# Shaping a nanobody against a YdhG-like domain-containing protein

The starting design is a 117-residue nanobody (VHH) modelled against a YdhG-like domain-containing protein.

Starting nanobody: QLQLVESGGGLVQAGGSLRLSCTASGSTFIMGWFRQGPGKEREFVASITDDARNTYYVDSVKGRFTISRDNAKNTLYLQMNSLKSEDTAVYYCAAVVLKDDGFTLHWGKGTRVTVSS

Target: MMKTFEDYFSQFDEELIDKLETIRSEIKKEIPEATECIKYLMPTFVYETKNLIHFAAFTNHIGLYPGPEAVAFLERELSNYKTSKGAIQIPLEDDIHLDLIKKIVQHAKERILKTTKTTNK

Co-folded model of the target and the binder:
């Protein structure tokens, strides 16, 4: 039953699970109020009823999907990664850079807070 | 507007095999199969990444079902072997599309599979 991060992670090898858990743990550390679910067939963090970030494992990379604003804002920090408008590819051969994960989700959180304030007006 | 058309459903005896297909009207990201049995909620069956290399299965079908896709044809498949009466359901194709603004999730109309004793 693919309802939890554990359900999703369980079909990968230990090395990949460790990388996915590293990303999960850093996001939980940065935004403890975020909740975990599966959306779009991917692990998803939700903050203030909005999608904060999705992530998933692929053959040769982990995909991060924080949305286009975070990718544009961090263009310099992301210069060595393959990116598209709302997507970041982290090669499986690379270490997980915790400071980068931190910056990505902090930016996504701030954007959600601005949107939530606008909607509540 | 992405369209998903399932085919290949039918009546089959327990222990038999059936192959489902789902053709998409355009490119997709992650795709999957869900099913809804009589009086039950729709449940996840299997999914596959866009590069066709990573697959997921619910435990009840693991080893019996194989998901695959042919991206040149925009077509998703589900090979179902060793079918059981518990596999009787309407099977739905699901597709995730990644656009500039994020993800959308699309569903087919479903194809019926009936497994008889």

All structures and binding changes described here are computational predictions, not experimental observations. Residues are numbered sequentially along each chain, not by an antibody scheme.

The binder's F29, I30, F34, F44, V96, F103 and L105 cover a largely hydrophobic patch around the target's Y40, L41 and M42. Binder T49, D51, R53 and N54 meet the target's A57 to T59 stretch. Binder Y56 rests against target M2, Y8, Q11 and F12, while the backbone of binder Y57 hydrogen-bonds to Q11. Each round alters the incumbent, the best design so far.

## Round 1

Does I30Q+F103Y leave binding intact?

Prediction: No, it severely impairs binding. Originally, I30 touches target L41 and M42, and F103 sits among target Y40, M42, H54 and Y65. The variant cannot be placed reliably. Added polarity may suit this patch poorly, but neither replacement can be blamed alone. The starting design stays.

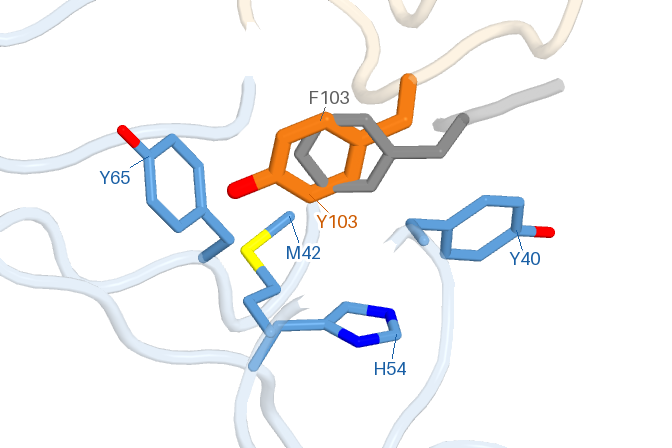
F103Y beside target Y40, M42, H54 and Y65, with the old side chain gray, the new one orange and target residues blue. Only one of the repeated predictions is pictured each time, with dashes for its possible hydrogen bonds; the text goes by what most predictions agree on, which may be fewer bonds.

## Round 2

What happens to binding when the binder carries D51L+V96I?

Prediction: Binding probably deteriorates. L51 touches target T59 but cannot make aspartate's hydrogen bond, while I96 keeps valine's contacts with target Y40 and L41. Binder Y57 also loses its bond to target Q11. These losses may outweigh new contacts from binder D50 and L98, and the pair is dropped.

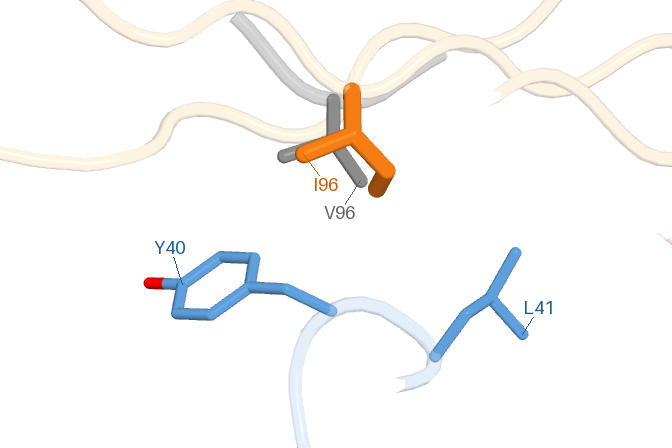
V96I beside target Y40 and L41.

## Round 3

Would you expect F29S+S47R to loosen the binder's hold?

Prediction: Yes, it loosens greatly. F29 lies against target M42, F58 and Y65, whereas the small serine finds no lasting partner. S47 only grazes the target, while arginine reaches its Y8 and hydrogen-bonds to Q11. That apparently cannot offset the missing ring and the contacts lost by binder F44, N54 and Y56. The incumbent stands.

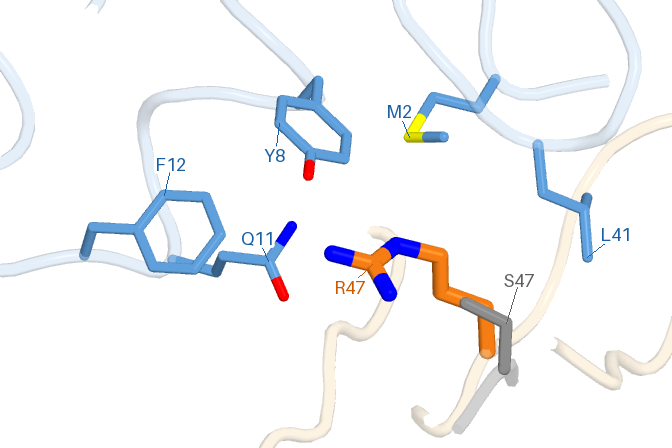
S47R beside target M2, Y8, Q11, F12 and L41.

## Round 4

Does G32Y+F103N leave binding intact?

Prediction: No, it impairs binding badly. G32, which only brushes target L41, acquires a bulky ring, and F103 trades its well-surrounded ring for a small amide. No dependable pose emerges, so crowding and lost hydrophobic contact are only plausible explanations. Neither replacement is kept.

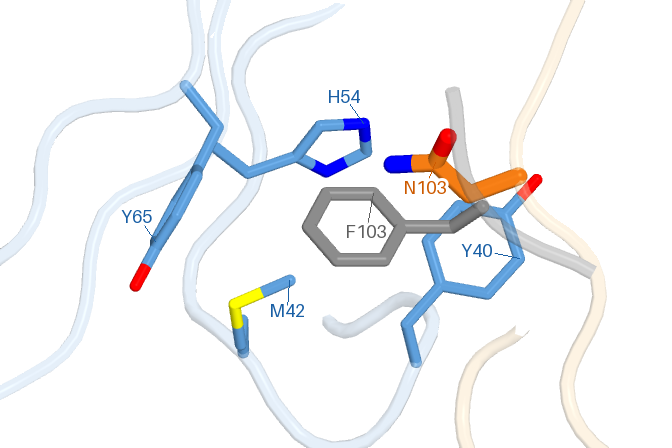
F103N beside target Y40, M42, H54 and Y65.

## Round 5

What happens to binding with G32F+F103M?

Prediction: Binding probably deteriorates sharply. F32 presses against target L41, and M103 retains target Y40, M42 and Y65 but loses H54. The binder shifts, parting its I30 from target L41 and M42, and its F44 from L41. Glycine may leave room that L41 needs. The starting design remains.

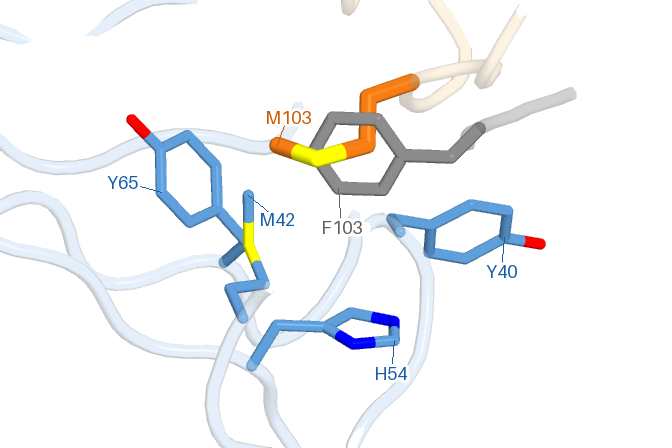
F103M beside target Y40, M42, H54 and Y65.

## Round 6

Would you expect T49I+R53T to loosen the hold?

Prediction: No, the hold is about the same. Isoleucine leans on target F58 as threonine does, and T53 replaces arginine's contact with target T59 by a hydrogen bond. This region seems to accept varied chemistry, but the pair is not carried forward.

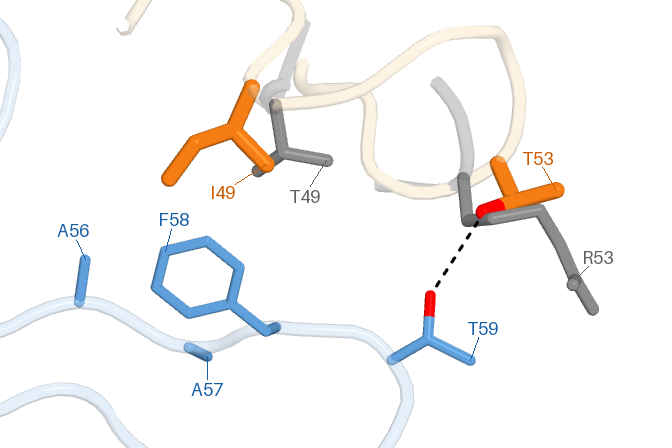
T49I+R53T beside target A56, A57, F58 and T59.

## Round 7

Does N54T+L98F leave binding intact?

Prediction: Yes, and it improves it. Position 54 gives up target F58 and a hydrogen bond to the A57 backbone, settling against target F12 instead. L98 has no stable partner, but phenylalanine reaches target Y65 and A87. Binder D100 loses its contact with target K85. New nonpolar contact at either site could explain the gain, and this variant becomes the incumbent.

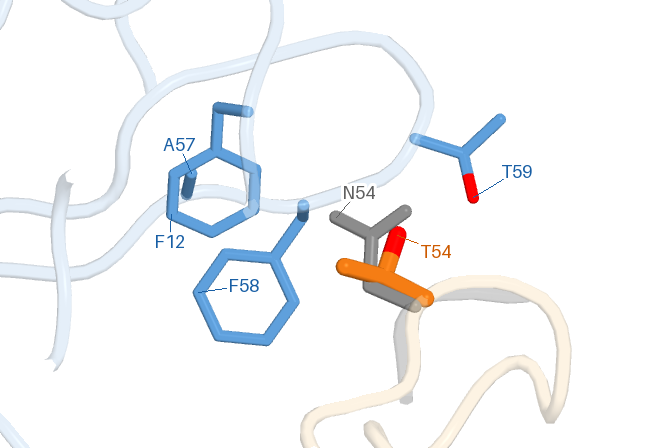
N54T beside target F12, A57, F58 and T59.

## Round 8

What happens to binding when the binder carries I30L+F103L?

Prediction: Binding probably stays level. L30 keeps target L41 and M42 and adds F58. L103 keeps target Y40, M42 and H54 but loses Y65, while binder F98 gains target G86. A ring at 103 thus appears dispensable, at least alongside L30. The incumbent is unchanged.

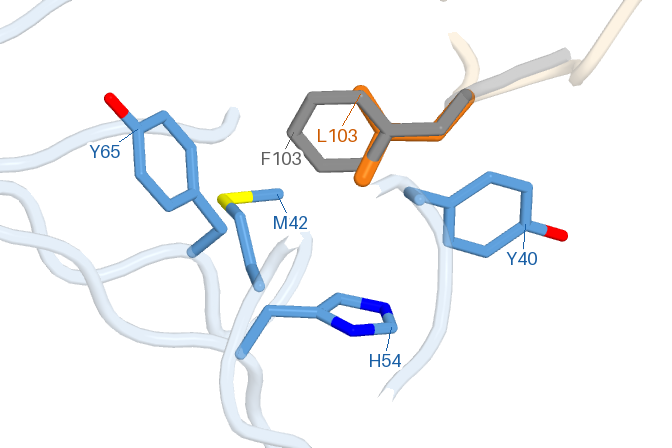
F103L beside target Y40, M42, H54 and Y65.

## Round 9

Would you expect A52G+F98Y to loosen the hold?

Prediction: No, the hold is essentially unchanged. Position 52 has no persistent target contact in either form. Y98 preserves the ring's contacts with target Y65 and A87 and hydrogen-bonds to the G86 backbone. That bond may merely repay the cost of taking a hydroxyl out of water. The pair is set aside.

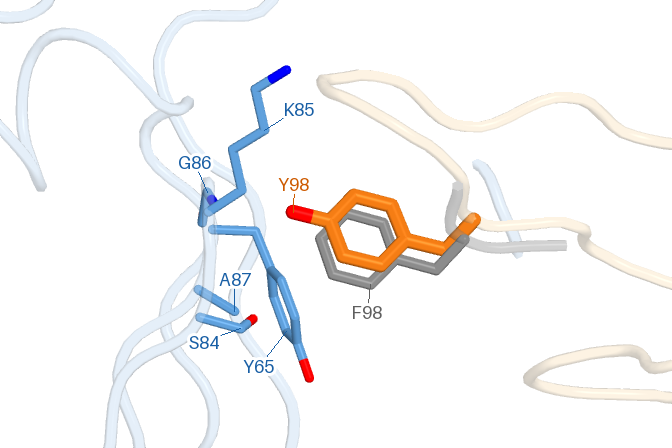
F98Y beside target Y65, S84, K85, G86 and A87.

## Round 10

Does F29I+V96I leave binding intact?

Prediction: No, it greatly impairs binding. I29 loses target M42 and only skims F58 and Y65, while I96 retains target Y40 but loses L41. Binder F98 gains target G86 without rescuing the design. Both replacements are hydrophobic, which suggests that shape matters here too. The incumbent holds.

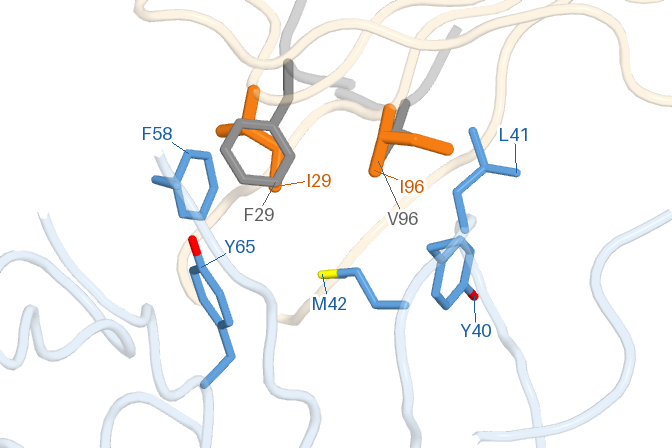
F29I+V96I beside target Y40, L41, M42, F58 and Y65.

## Round 11

What happens to binding with D101G+L105M?

Prediction: Binding probably improves. D101 rests on target P68, whereas glycine lightly brushes target G67, P68, K85 and G86. M105 keeps leucine's contact with target Y40 and extends to L41. Shedding a charge, freeing the loop or lengthening the reach of 105 could each contribute. Both replacements enter the incumbent.

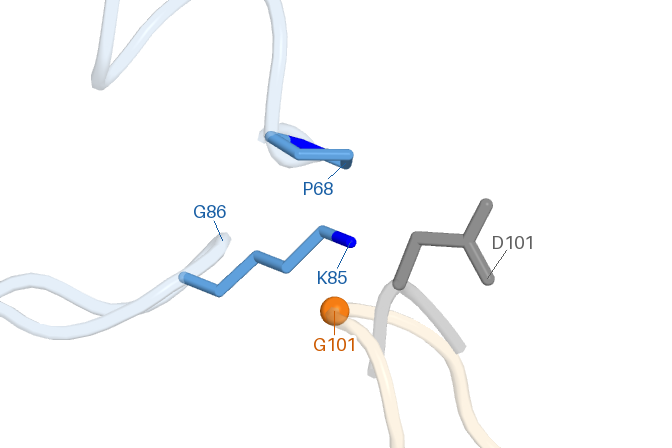
D101G beside target P68, K85 and G86.

## Round 12

Would you expect G101D+M105E to loosen the hold?

Prediction: Yes, it loosens. The restored aspartate finds no steady partner, and E105 touches target Y40 but not L41. Binder T54 gains a bond to the target's T59 backbone, while binder V58 leaves target M1. Carboxylates without a compensating partner may be costly near this hydrophobic patch. The round 11 design stays.

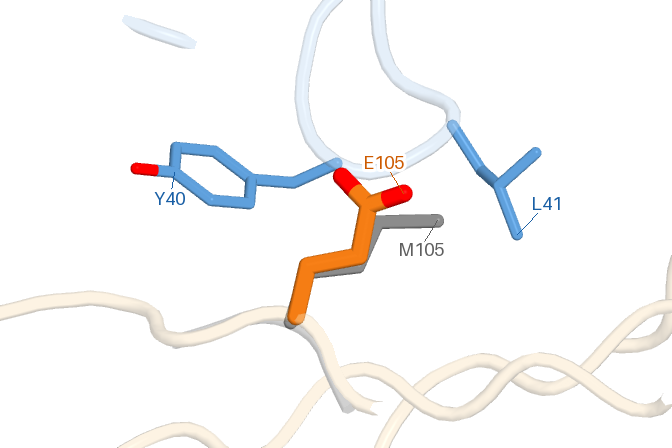
M105E beside target Y40 and L41.

## Round 13

Does Y56L+M105L leave binding intact?

Prediction: Yes, and binding improves. In the incumbent, Y56 contacts target Y8 and Q11, while leucine also engages M2 and F12. Position 105, back to leucine, keeps target Y40 and releases L41, and binder V58 loses target M1. A snugger fit at 56 is a plausible cause, though it is not tested alone. This is the new incumbent.

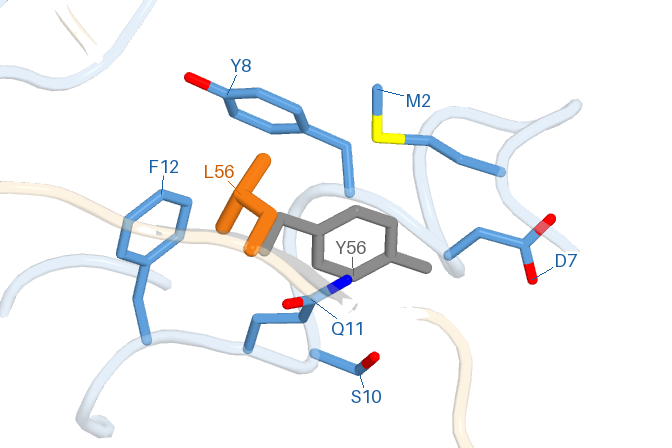
Y56L beside target M2, D7, Y8, S10, Q11 and F12.

## Round 14

What happens to binding when the binder carries D51T+L105V?

Prediction: Binding probably stays level. Threonine preserves the hydrogen bond to target T59, and valine still touches target Y40, so each seems to do its predecessor's job. Binder T49 and D50 gain bonds to the target backbone, while binder S47 loses target L41. The incumbent is retained.

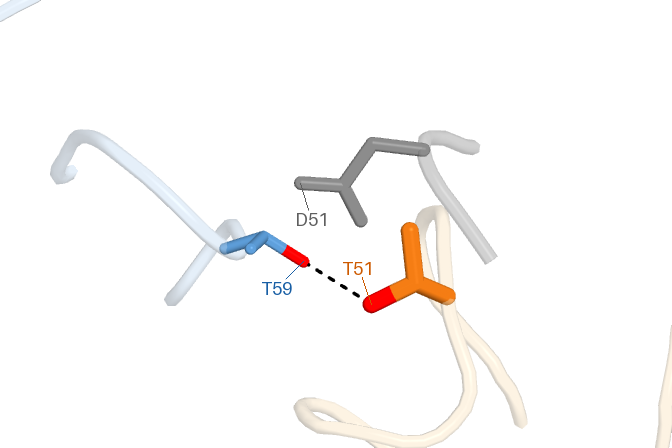
D51T beside target T59, with the old binder laid onto the new pose.

## Round 15

Would you expect F29A+S47K to loosen the hold?

Prediction: Yes, it loosens drastically. Alanine removes the ring that spans target M42, F58 and Y65, and lysine puts a long, charged chain where serine meets target L41. The variant has no trustworthy pose. As in round 3, both positions change together, so their effects cannot be separated. Neither is kept.

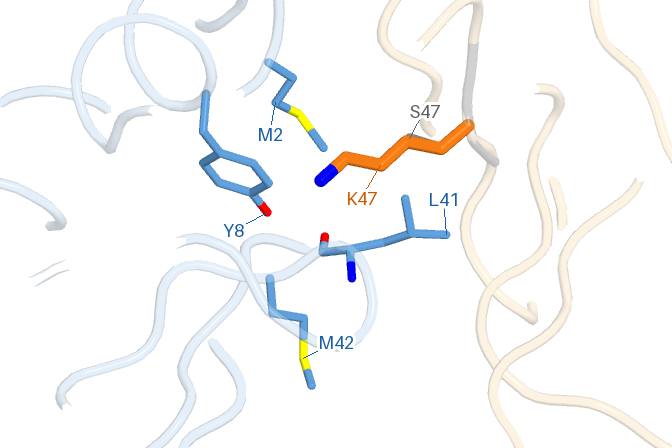
S47K beside target M2, Y8, L41 and M42, with the variant laid onto the earlier design's pose.

## Round 16

Does D50N+F98L leave binding intact?

Prediction: Yes, essentially untouched. Position 50 grazes target F58 either way. L98 loses the ring's contacts with target G86 and A87 and hardly reaches Y65, and binder S47 loses target L41. New bonds from binder D51 and T54 to the target's T59 backbone may compensate, or the ring may matter little. The incumbent keeps D50 and F98.

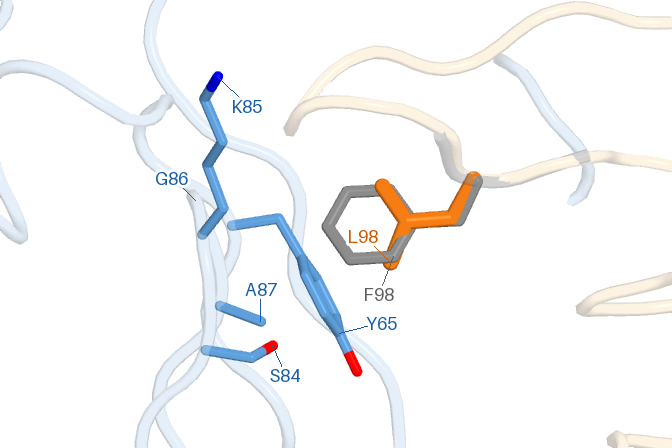
F98L beside target Y65, S84, K85, G86 and A87.

## Round 17

What happens to binding with G32E+D100Y?

Prediction: Binding probably deteriorates steeply. Y100, like aspartate, only skims target P68 and K85. E32 brings bulk and charge against target L41, while binder I30 loses target M42 and binder L56 loses target Y8 and Q11. Crowding at 32 would fit rounds 4 and 5 as well. The pair is discarded.

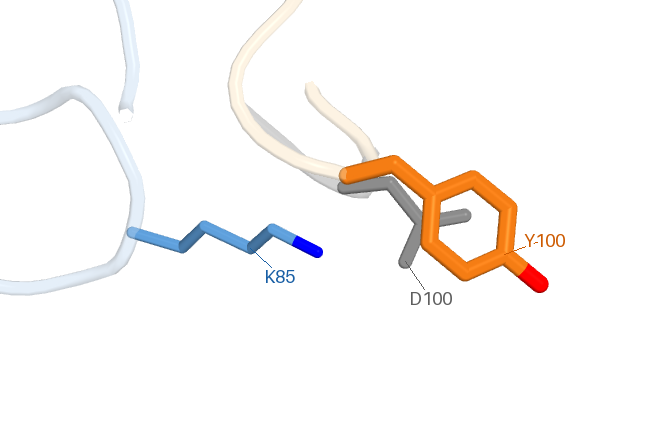
D100Y beside target K85.

## Round 18

Would you expect T55N+L56H to loosen the hold?

Prediction: No, the hold is much the same. Position 55 still just brushes target Q11. Histidine maintains leucine's contacts with target M2, Y8, Q11 and F12 and hydrogen-bonds to the Y8 backbone, suggesting that a compact polar ring also fits. Binder D51 gains a bond to the target's T59 backbone. The incumbent stays.

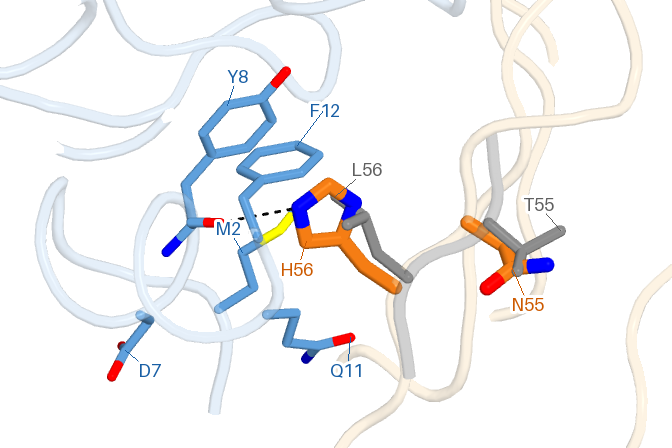
T55N+L56H beside target M2, D7, Y8, Q11 and F12.

## Round 19

Does L56Y+T104S leave binding intact?

Prediction: No, it impairs binding. Tyrosine hydrogen-bonds to target Y8 and the A57 backbone but loses M2, and binder S47 parts from target L41. Position 104 only grazes target Y40 in either form. Together with round 13, this suggests that a compact fit at 56 is worth more than extra hydrogen bonds. The variant is not adopted.

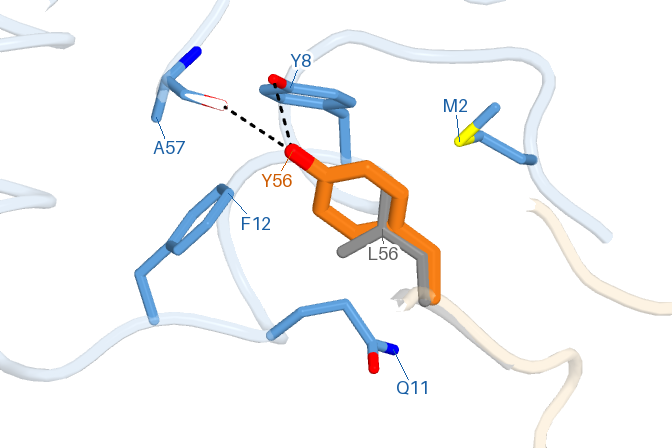
L56Y beside target M2, Y8, Q11, F12 and A57.

## Which design comes out best?

The round 13 design does. It differs from the start by N54T+Y56L+L98F+D101G and is predicted to bind far better, with a confidently modelled interface.

Final nanobody: QLQLVESGGGLVQAGGSLRLSCTASGSTFIMGWFRQGPGKEREFVASITDDARTTLYVDSVKGRFTISRDNAKNTLYLQMNSLKSEDTAVYYCAAVVFKDGGFTLHWGKGTRVTVSS

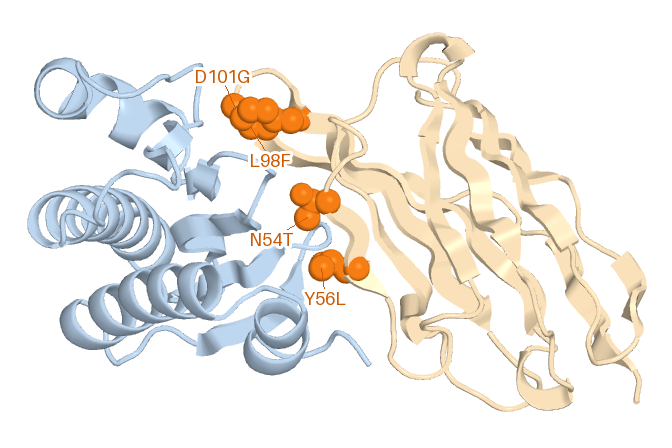
The whole final complex, with the target pale blue, the binder pale orange and side chains that differ from the start as orange spheres.

## What does this target want from a binder?

The predictions favor close hydrophobic cover over target Y40, L41, M42, F58 and Y65, supplied by binder F29, I30, F34, F44, V96, F103 and L105. Because replacements come in pairs, individual preferences are inferences. Phenylalanine is favored at 29, glycine at 32, serine at 47 and valine at 96. Leucines are tolerated together at 30 and 103, and 105 accepts leucine, methionine or valine.

Around that core, the predictions favor a compact leucine or histidine at 56 against target M2, Y8, Q11 and F12, and a side chain at 51 that can hydrogen-bond to target T59. Binder T54, F98 and G101 accompany predicted gains, though the ring at 98 appears replaceable.

The predictions argue against removing the ring at 29, filling the space at 32, placing long positive side chains at 47, and bringing polar or charged groups to 30, 103 or 105. Extra hydrogen bonds do not reliably improve modelled binding, especially when hydrophobic contact is lost along the way.